Fitting a nanobody to a histidine-rich site on a Microvirga antitoxin

The chemical problem at this site was that small hydrophobic patches lay among histidines, charged side chains and exposed backbone, so a binder had to cover the greasy parts without stranding the polar ones. The target was an antitoxin Xre/MbcA/ParS-like toxin-binding domain-containing protein from Microvirga, possibly just one domain of it. Every structure and binding outcome here came from computation, with nothing measured.

Target sequence: MQQTFRDDIASELTFPRHRPSRSFTHPHQVLGHALLSRGEKRALLAEWASDTCSVEGRPGWRQIPGSGAVVVIDDILDALRALDTSHS

Starting nanobody: QVKLQESGGGLVQPGGSLRLSCASSVPVSSLNYMGWYRQAPGKQRELVAGILSSGNTWYADSVKGRFTISRDDAKNTVFLQMNSLTTEDTAVYYCNAYLIRGDRSEQYWGQGTQVTVSS

Co-folded model of the target and the binder:
Amino acid sequence: MQQTFRDDIASELTFPRHRPSRSFTHPHQVLGHALLSRGEKRALLAEWASDTCSVEGRPGWRQIPGSGAVVVIDDILDALRALDTSHS
Amino acid sequence: QVKLQESGGGLVQPGGSLRLSCASSVPVSSLNYMGWYRQAPGKQRELVAGILSSGNTWYADSVKGRFTISRDDAKNTVFLQMNSLTTEDTAVYYCNAYLIRGDRSEQYWGQGTQVTVSS
């Protein structure tokens, strides 16, 4: 019942620490992923948006590691904004 | 405590259409993300369509061109229009919403609605 820290028993004992990126072909799949924490989702999307995932000669595009799917950077940024918009 | 209620499932012949609805107890415009998932017997639950708070949509390759996700803010409802159905679309369809409040994130699931495509 205690959910105050990142090293929750559920995350340590029940689920893998890292998910293989080959299963993702689009940022929407990251947002809806049941086993990734908010911080893990943010870190993954930020990596995809970085120059590390750039497509040569196509600066507005990114290639997702593992799957090789190519997406426009705006889709990644939209997902990051959705992930970081707080409601109350 | 967002409550999600799916409806619109049923039995349909191949090539037919169904429209699923997901009614939300809170304004759908206040949710960060809503998605439709499906789970066929013996398979993992998979995301088939999603819509961001910005209105940006995404579809899995298996349904692209046949399914359409849409949002009606006045009705607090997200829809999944499913056309040209095949037996491979048979599954329980779940609505999912993702909400961020402060530093916490929450996911909500509906109870699911059965879609059966069979002659």
């Amino acid at each position: 019942m205690q959910q105050t820290f990142r090293d929750d028993i559920a995350s340590e004992l029940t689920f893998p620490r890292h998910r293989p990126s080959r299963s993702f072909t689009h940022p929407h799949q990251v947002l809806g992923h049941a086993l990734l924490s908010r911080g893990e989702k943010r870190a993954l999307l930020a990596e995809w948006a970085s120059d590390t995932c750039s497509v040569e000669g196509r600066p507005g595009w990114r290639q997702i590691p593992g799957s090789g799917a190519v997406v426009v950077i705006d889709d990644i940024l939209d997902a990051l904004r959705a992930l970081d918009t707080s409601h109350s | 405590q967002v409550k999600l209620q799916e409806s619109g499932g049923g039995l349909v012949q191949p090539g037919g259409s169904l429209r699923l609805s997901c009614a939300s107890s809170v304004p759908v415009s206040s949710l960060n993300y809503m998605g439709w998932y499906r789970q066929a017997p013996g398979k993992q639950r998979e995301l088939v369509a999603g819509i961001l708070s910005s209105g940006n949509t995404w579809y899995a390759d298996s349904v692209k061109g046949r399914f359409t996700i849409s949002r009606d803010d006045a009705k607090n409802t997200v829809f999944l229009q499913m056309n040209s159905l095949t037996t491979e679309d048979t599954a329980v369809y779940y609505c999912n919403a993702y909400l961020i409040r402060g530093d916490r994130s929450e996911q909500y699931w509906g109870q699911g609605t059965q879609v059966t495509v069979s002659s």

Numbering runs sequentially along each chain, without an antibody scheme. Target residues are labelled as such, and all others are the nanobody's.

At the start, Tyr33, Leu47, Leu52 and Trp58 gathered around target His28, while CDR3 reached target Arg38, Leu83 and His87. A script chose the mutations, and each round was made from and compared with the incumbent, the best design so far.

Round 1 tried N32D/S105Y, which was predicted to bind much worse. Asn32 in CDR1 had hydrogen-bonded to the backbone of target Ala82 and Thr85, while Ser105 in CDR3 only grazed target Arg38. No reliable pose emerged. Aspartate cannot donate to backbone carbonyls as asparagine can, a plausible cause, though the bulky tyrosine may have contributed.

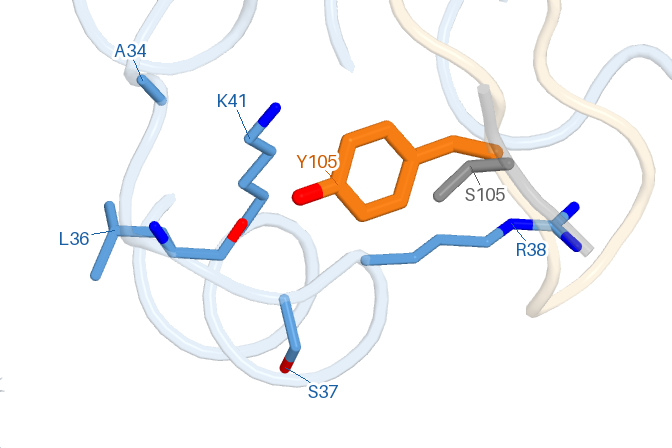
S105Y overlaid on the earlier pose near target Arg38 and Lys41, with the old side chain gray, the new one orange and target residues blue. The close-ups each come from a single predicted structure, whose polar contacts are dashed; only those that persist from model to model count as bonds in the text.

In round 2, N32Q/Y33P seemed to cut predicted affinity sharply, again leaving no dependable pose. Glutamine kept the amide but lengthened its reach, and proline removed the CDR1 ring lying against target His28 and Leu31 while constraining the backbone. Either could have been responsible.

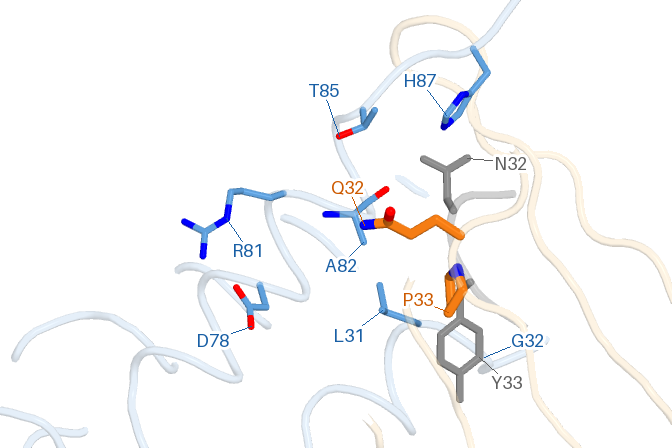
N32Q/Y33P overlaid on the earlier pose near target Leu31, Ala82 and Thr85.

Round 3 brought Y98L, which greatly helped modelled binding and became the incumbent. This CDR3 side chain switched from target Leu83 to target Leu31. Tyr33 also gained contact with target Gly32, and Gln107 moved its hydrogen bond from the backbone of target His33 to that of target Leu31. The smaller hydrophobe probably let its neighbours settle closer.

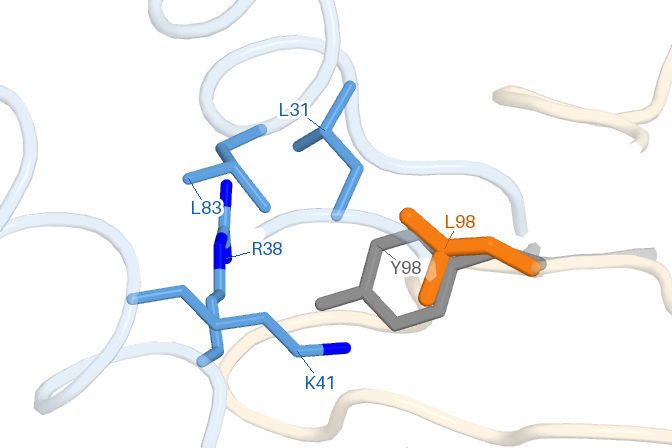
Y98L with target Leu31 and Leu83.

The computed consequence of W58F/I100W in round 4 was greatly weakened binding. In CDR2, Phe58 kept target His26 and His28 but lost target Gln29. In CDR3, Trp100 reached target Lys41 and Ala82 but gave up target Thr85, Ser86 and the backbone-to-backbone hydrogen bond with target His87. The new contacts apparently did not repay the losses.

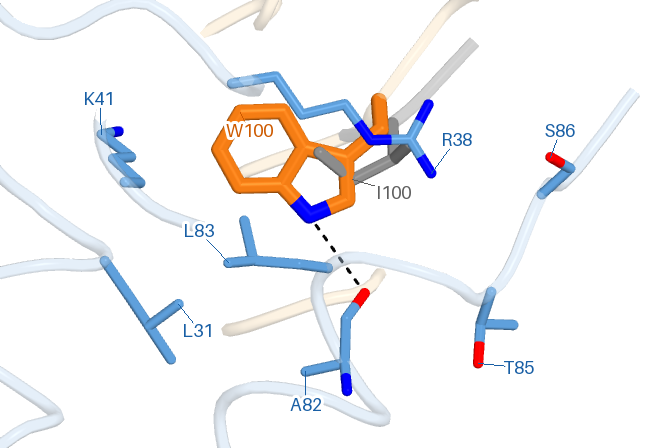
I100W with target Arg38, Lys41, Ala82 and Leu83.

Round 5, G50F, probably made a far worse binder, according to the prediction. Gly50 in CDR2 had sat at the edge of contact with target His28, and the variant could not be placed with confidence. There was presumably no room for a ring there.

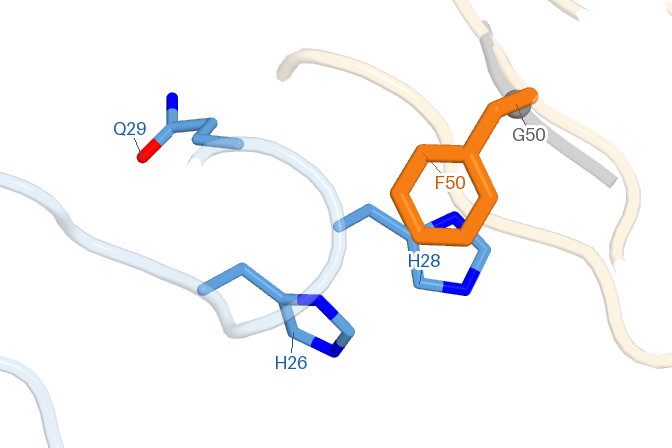
G50F overlaid on the earlier pose near target His26, His28 and Gln29.

Y33L in round 6 left predicted binding far inferior to the incumbent's. Leucine still touched target His28 and Leu31, but lost tyrosine's hydrogen bond to the histidine and its contact with target Gly32. Framework Tyr37 also stopped packing against that glycine. Hydrophobicity alone was apparently insufficient.

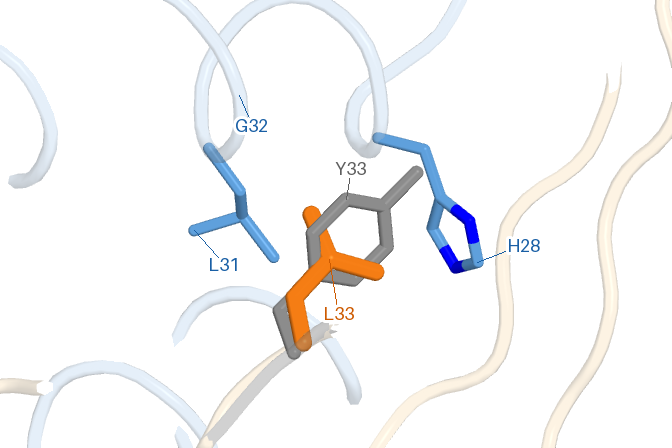
Y33L with target His28, Leu31 and Gly32, the old binder overlaid on the new pose.

Given L52V/W58R in round 7, the nanobody was expected to bind worse. CDR2 position 52 traded target Leu31 and Asp78 for target His28 and Ala82, and Arg58 failed to reach target Gln29. Tyr33 and Tyr37 lost their hydrogen bonds to target His28 and Gly32, respectively, suggesting that the pair loosened the surrounding fit.

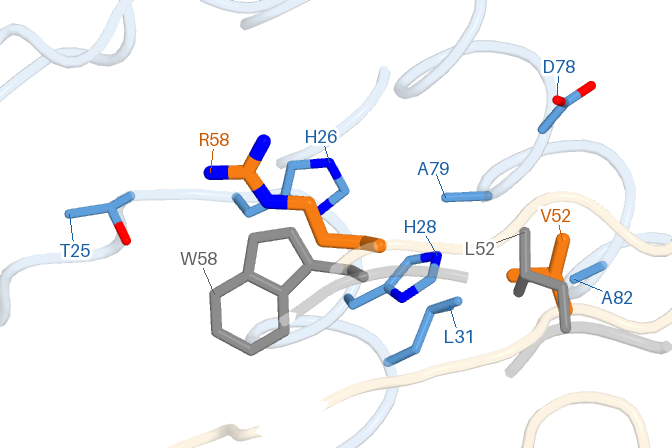
L52V/W58R with target His26, His28, Asp78 and Ala82.

In round 8, N32L/L99Y appeared to diminish computed affinity severely, with no trustworthy pose. Leucine's side chain could not make the hydrogen bonds Asn32 had formed with target Ala82, Thr85 and His87. Tyrosine also enlarged the CDR3 residue resting on that histidine, so the blame could not be assigned.

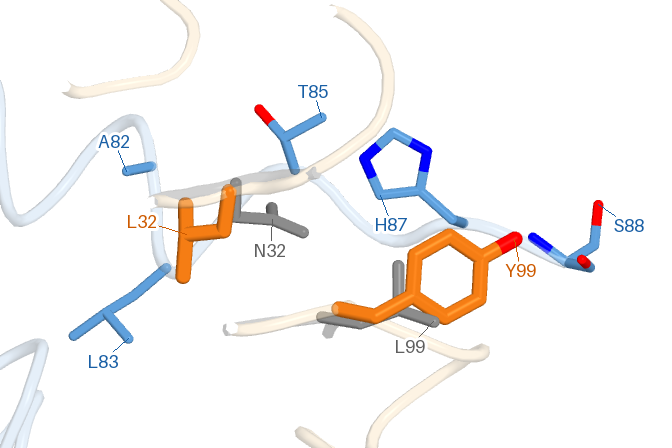
N32L/L99Y overlaid on the earlier pose near target Ala82, Thr85 and His87.

Round 9's L98F hindered predicted binding. Phenylalanine touched both target Leu31 and Leu83, but the hydrogen bonds from Asn32 to target His87 and from Gln107 to target Leu31 disappeared. As with the original tyrosine, a ring may have been too bulky.

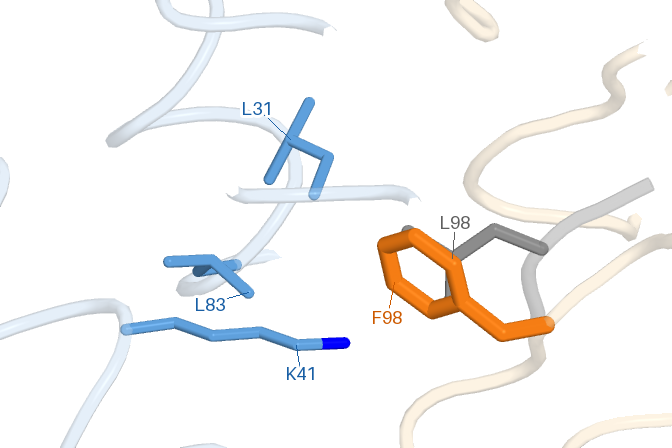
L98F with target Leu31, Lys41 and Leu83.

The modelled result of L98I in round 10 was much weaker binding. Isoleucine contacted target Leu31 and Gly32, but the pose shifted. Despite new contacts elsewhere, Tyr33 lost its bond to target His28 and Tyr37 its bond to target Gly32. Isoleucine matches leucine in size, so branching closer to the backbone was the likely problem.

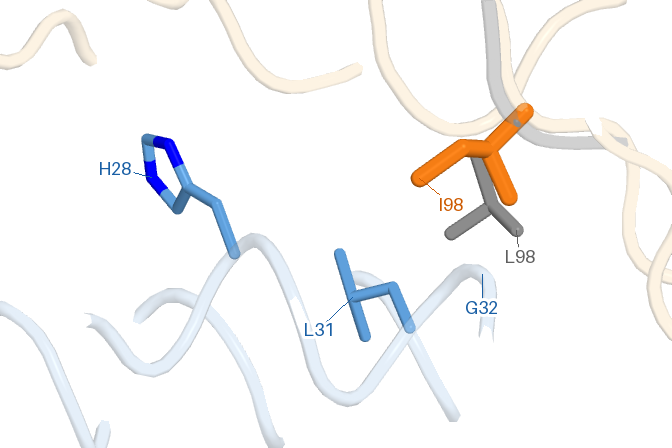
L98I with target His28, Leu31 and Gly32, the old binder overlaid on the new pose.

Round 11 introduced S53E/S54N, a better binder by prediction and the next incumbent. Neither CDR2 serine had held a steady contact. Glu53 now hydrogen-bonded to target His87, which Asn32 released, while Asn54 only brushed target Asp78. A carboxylate suits histidine, making glutamate the likelier contributor, though it was never tested alone.

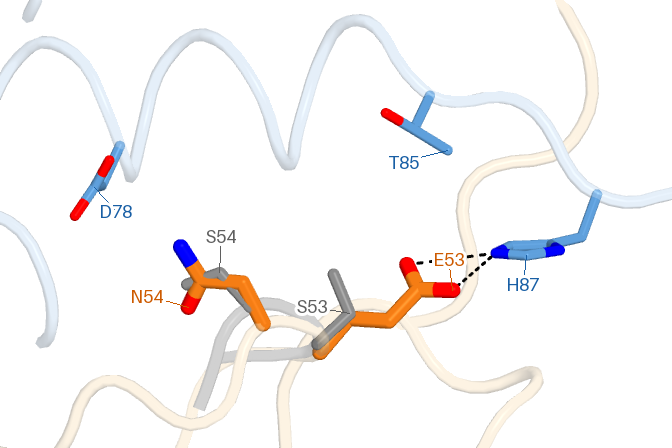
S53E/S54N with target Asp78, Thr85 and His87.

With Y33F/N96L in round 12, expected binding was superior to the incumbent's, and both mutations were kept. Phe33 stayed on target His28 and Leu31, without the hydrogen bond or the contact with target Gly32. Leu96 in CDR3 skimmed that glycine just as asparagine had, and Gln107 returned to the backbone of target His33. The contacts did not explain the gain, but set beside Y33L, it suggested that the ring mattered more than the hydroxyl.

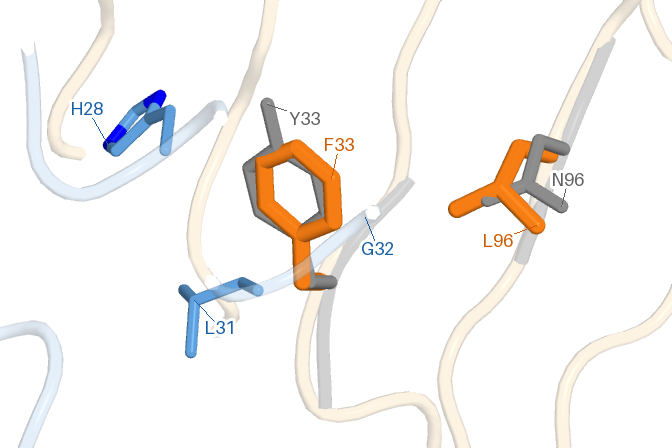
Y33F/N96L with target His28, Leu31 and Gly32.

Round 13 gave the binder I100H/Q107D, and it was predicted to bind far worse. His100 retained target Arg38, Leu83 and the backbone bond to target His87, but lost target Thr85. Asp107 dropped the bond to target His33, perhaps for want of a donor, and formed no salt bridge with nearby target Lys41. Both changes could have hurt.

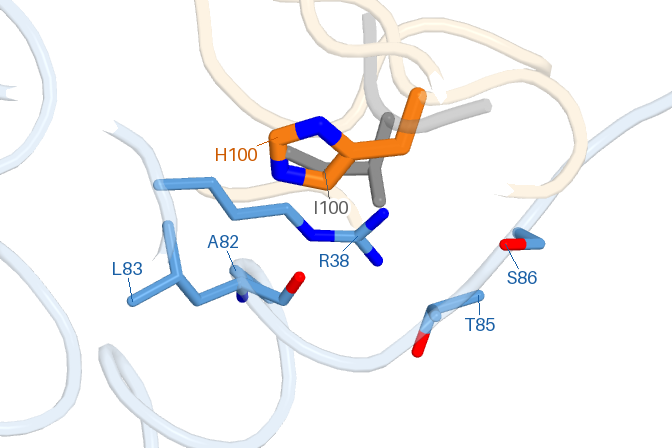
I100H with target Arg38, Leu83 and Thr85.

In round 14, L52R/R101K seemed to reduce modelled affinity drastically, and no convincing pose was found. Leu52 had fitted against target His28 and Asp78, whereas Arg101 in CDR3 hardly met target Ser86 and His87. The long, charged Arg52 was the more natural suspect, even with an aspartate nearby.

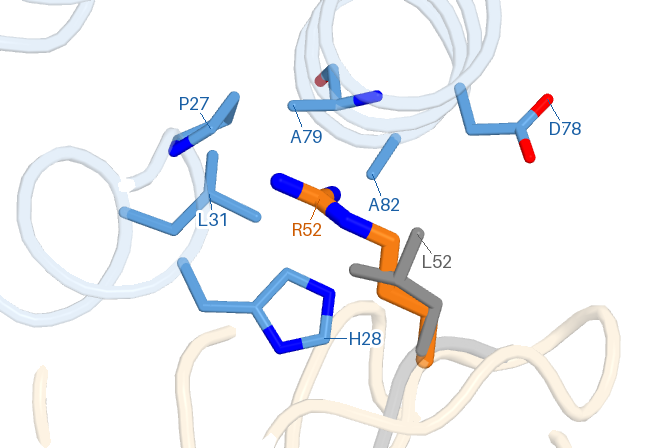
L52R overlaid on the earlier pose near target His28, Leu31 and Asp78.

W58T in round 15 badly hindered computed binding. Threonine touched target His26 and His28 and even hydrogen-bonded to the former, but contact with target Gln29 went, as did the Tyr37 bond to target Gly32. Every replacement for Trp58 had lost that glutamine, so the breadth of the indole probably mattered.

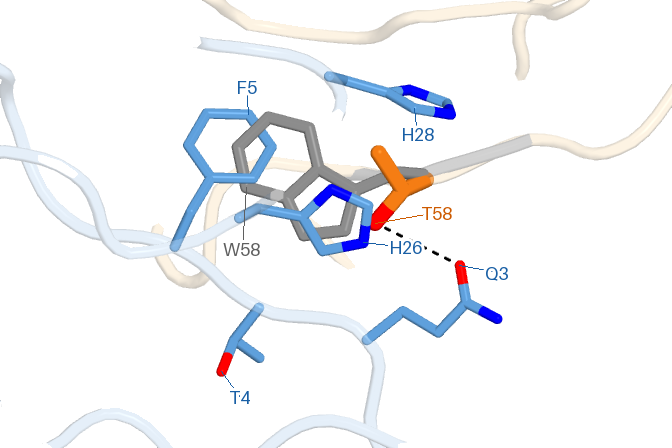
W58T with target His26 and His28, the old binder overlaid on the new pose.

The predicted effect of L98E/Q107N in round 16 was weakened binding. Glu98 kept target Leu31 and formed a salt bridge with target Lys41, while Asn107 bonded to the backbone of target Gly32 and His33. However, Tyr37 lost its bond to that glycine, and placing a charge against a leucine may have cost more than the bridge returned.

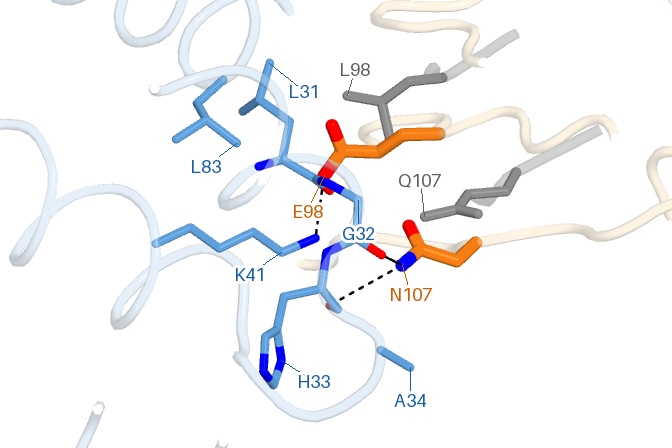
L98E/Q107N with target Leu31, Gly32, His33 and Lys41.

Round 17's I51T/G102Q was probably neutral for predicted binding, and the incumbent stayed. CDR2 position 51 remained marginal to target His28, and the CDR3 backbone at 102 swapped its hydrogen bond from target Ser86 to target Arg38. Neither position seemed to depend much on its side chain.

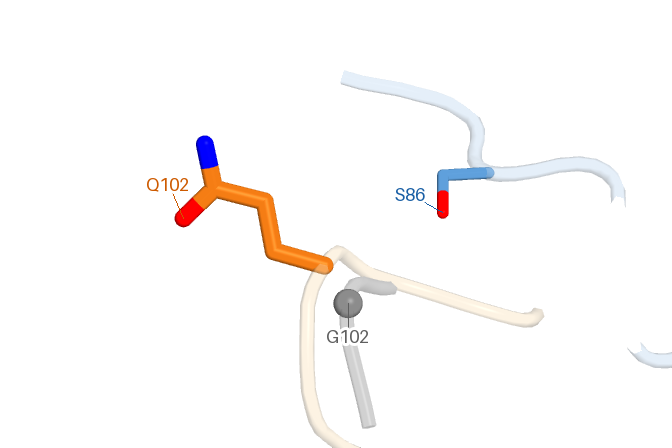
G102Q with target Ser86.

In round 18, S30D/S105G left expected binding on par with the incumbent and was not adopted. CDR1 position 30 still bonded to target His87 through its backbone, which aspartate supplied equally well. Gly105 gave up most of serine's contact with target Arg38, while Gln107 gained a bond to target Lys41.

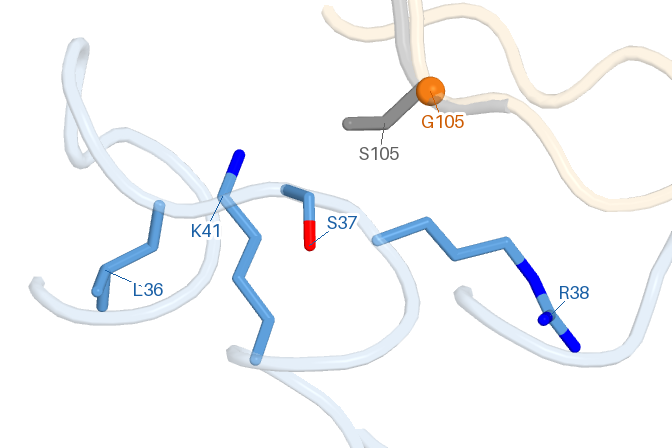
S105G with target Ser37, Arg38 and Lys41.

The best design was therefore the one from round 12, carrying Y33F/S53E/S54N/N96L/Y98L. It had a confidently modelled interface and was predicted to bind far better than the start.

Final nanobody: QVKLQESGGGLVQPGGSLRLSCASSVPVSSLNFMGWYRQAPGKQRELVAGILENGNTWYADSVKGRFTISRDDAKNTVFLQMNSLTTEDTAVYYCLALLIRGDRSEQYWGQGTQVTVSS

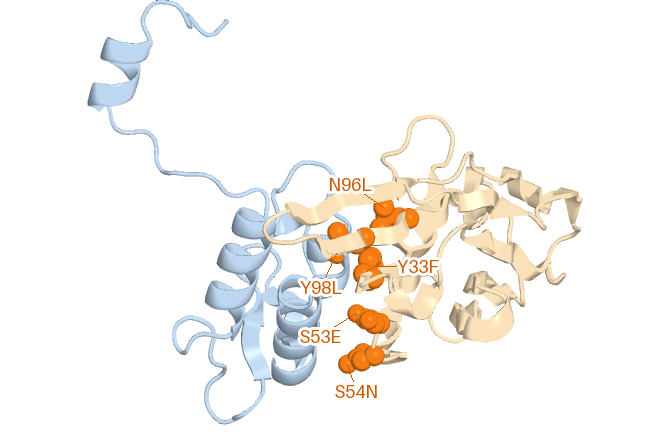
The final complex, with the target pale blue, the nanobody pale orange and side chains that differ from the start as orange spheres.

For this target, the predictions favored a closely shaped cover over target His28, Gln29 and Leu31: an aromatic ring at 33, tryptophan at 58, glycine at 50 and, above all, leucine at 98. Leu52 and Ile100 also looked worth keeping, although they were only changed in pairs. Around that core, the preferred design had Asn32, Tyr37 and Gln107 bonding to target backbone, and Glu53 meeting target His87. Positions 30, 51, 102 and 105 tolerated the substitutions in the neutral rounds.

The predictions argued against bulk at 50, a smaller residue at 58, and rings, beta-branching or probably charge at 98. Variants that replaced Asn32 or broke the bond from Tyr37 to target Gly32 all fared worse in the models, and new contacts elsewhere did not rescue them.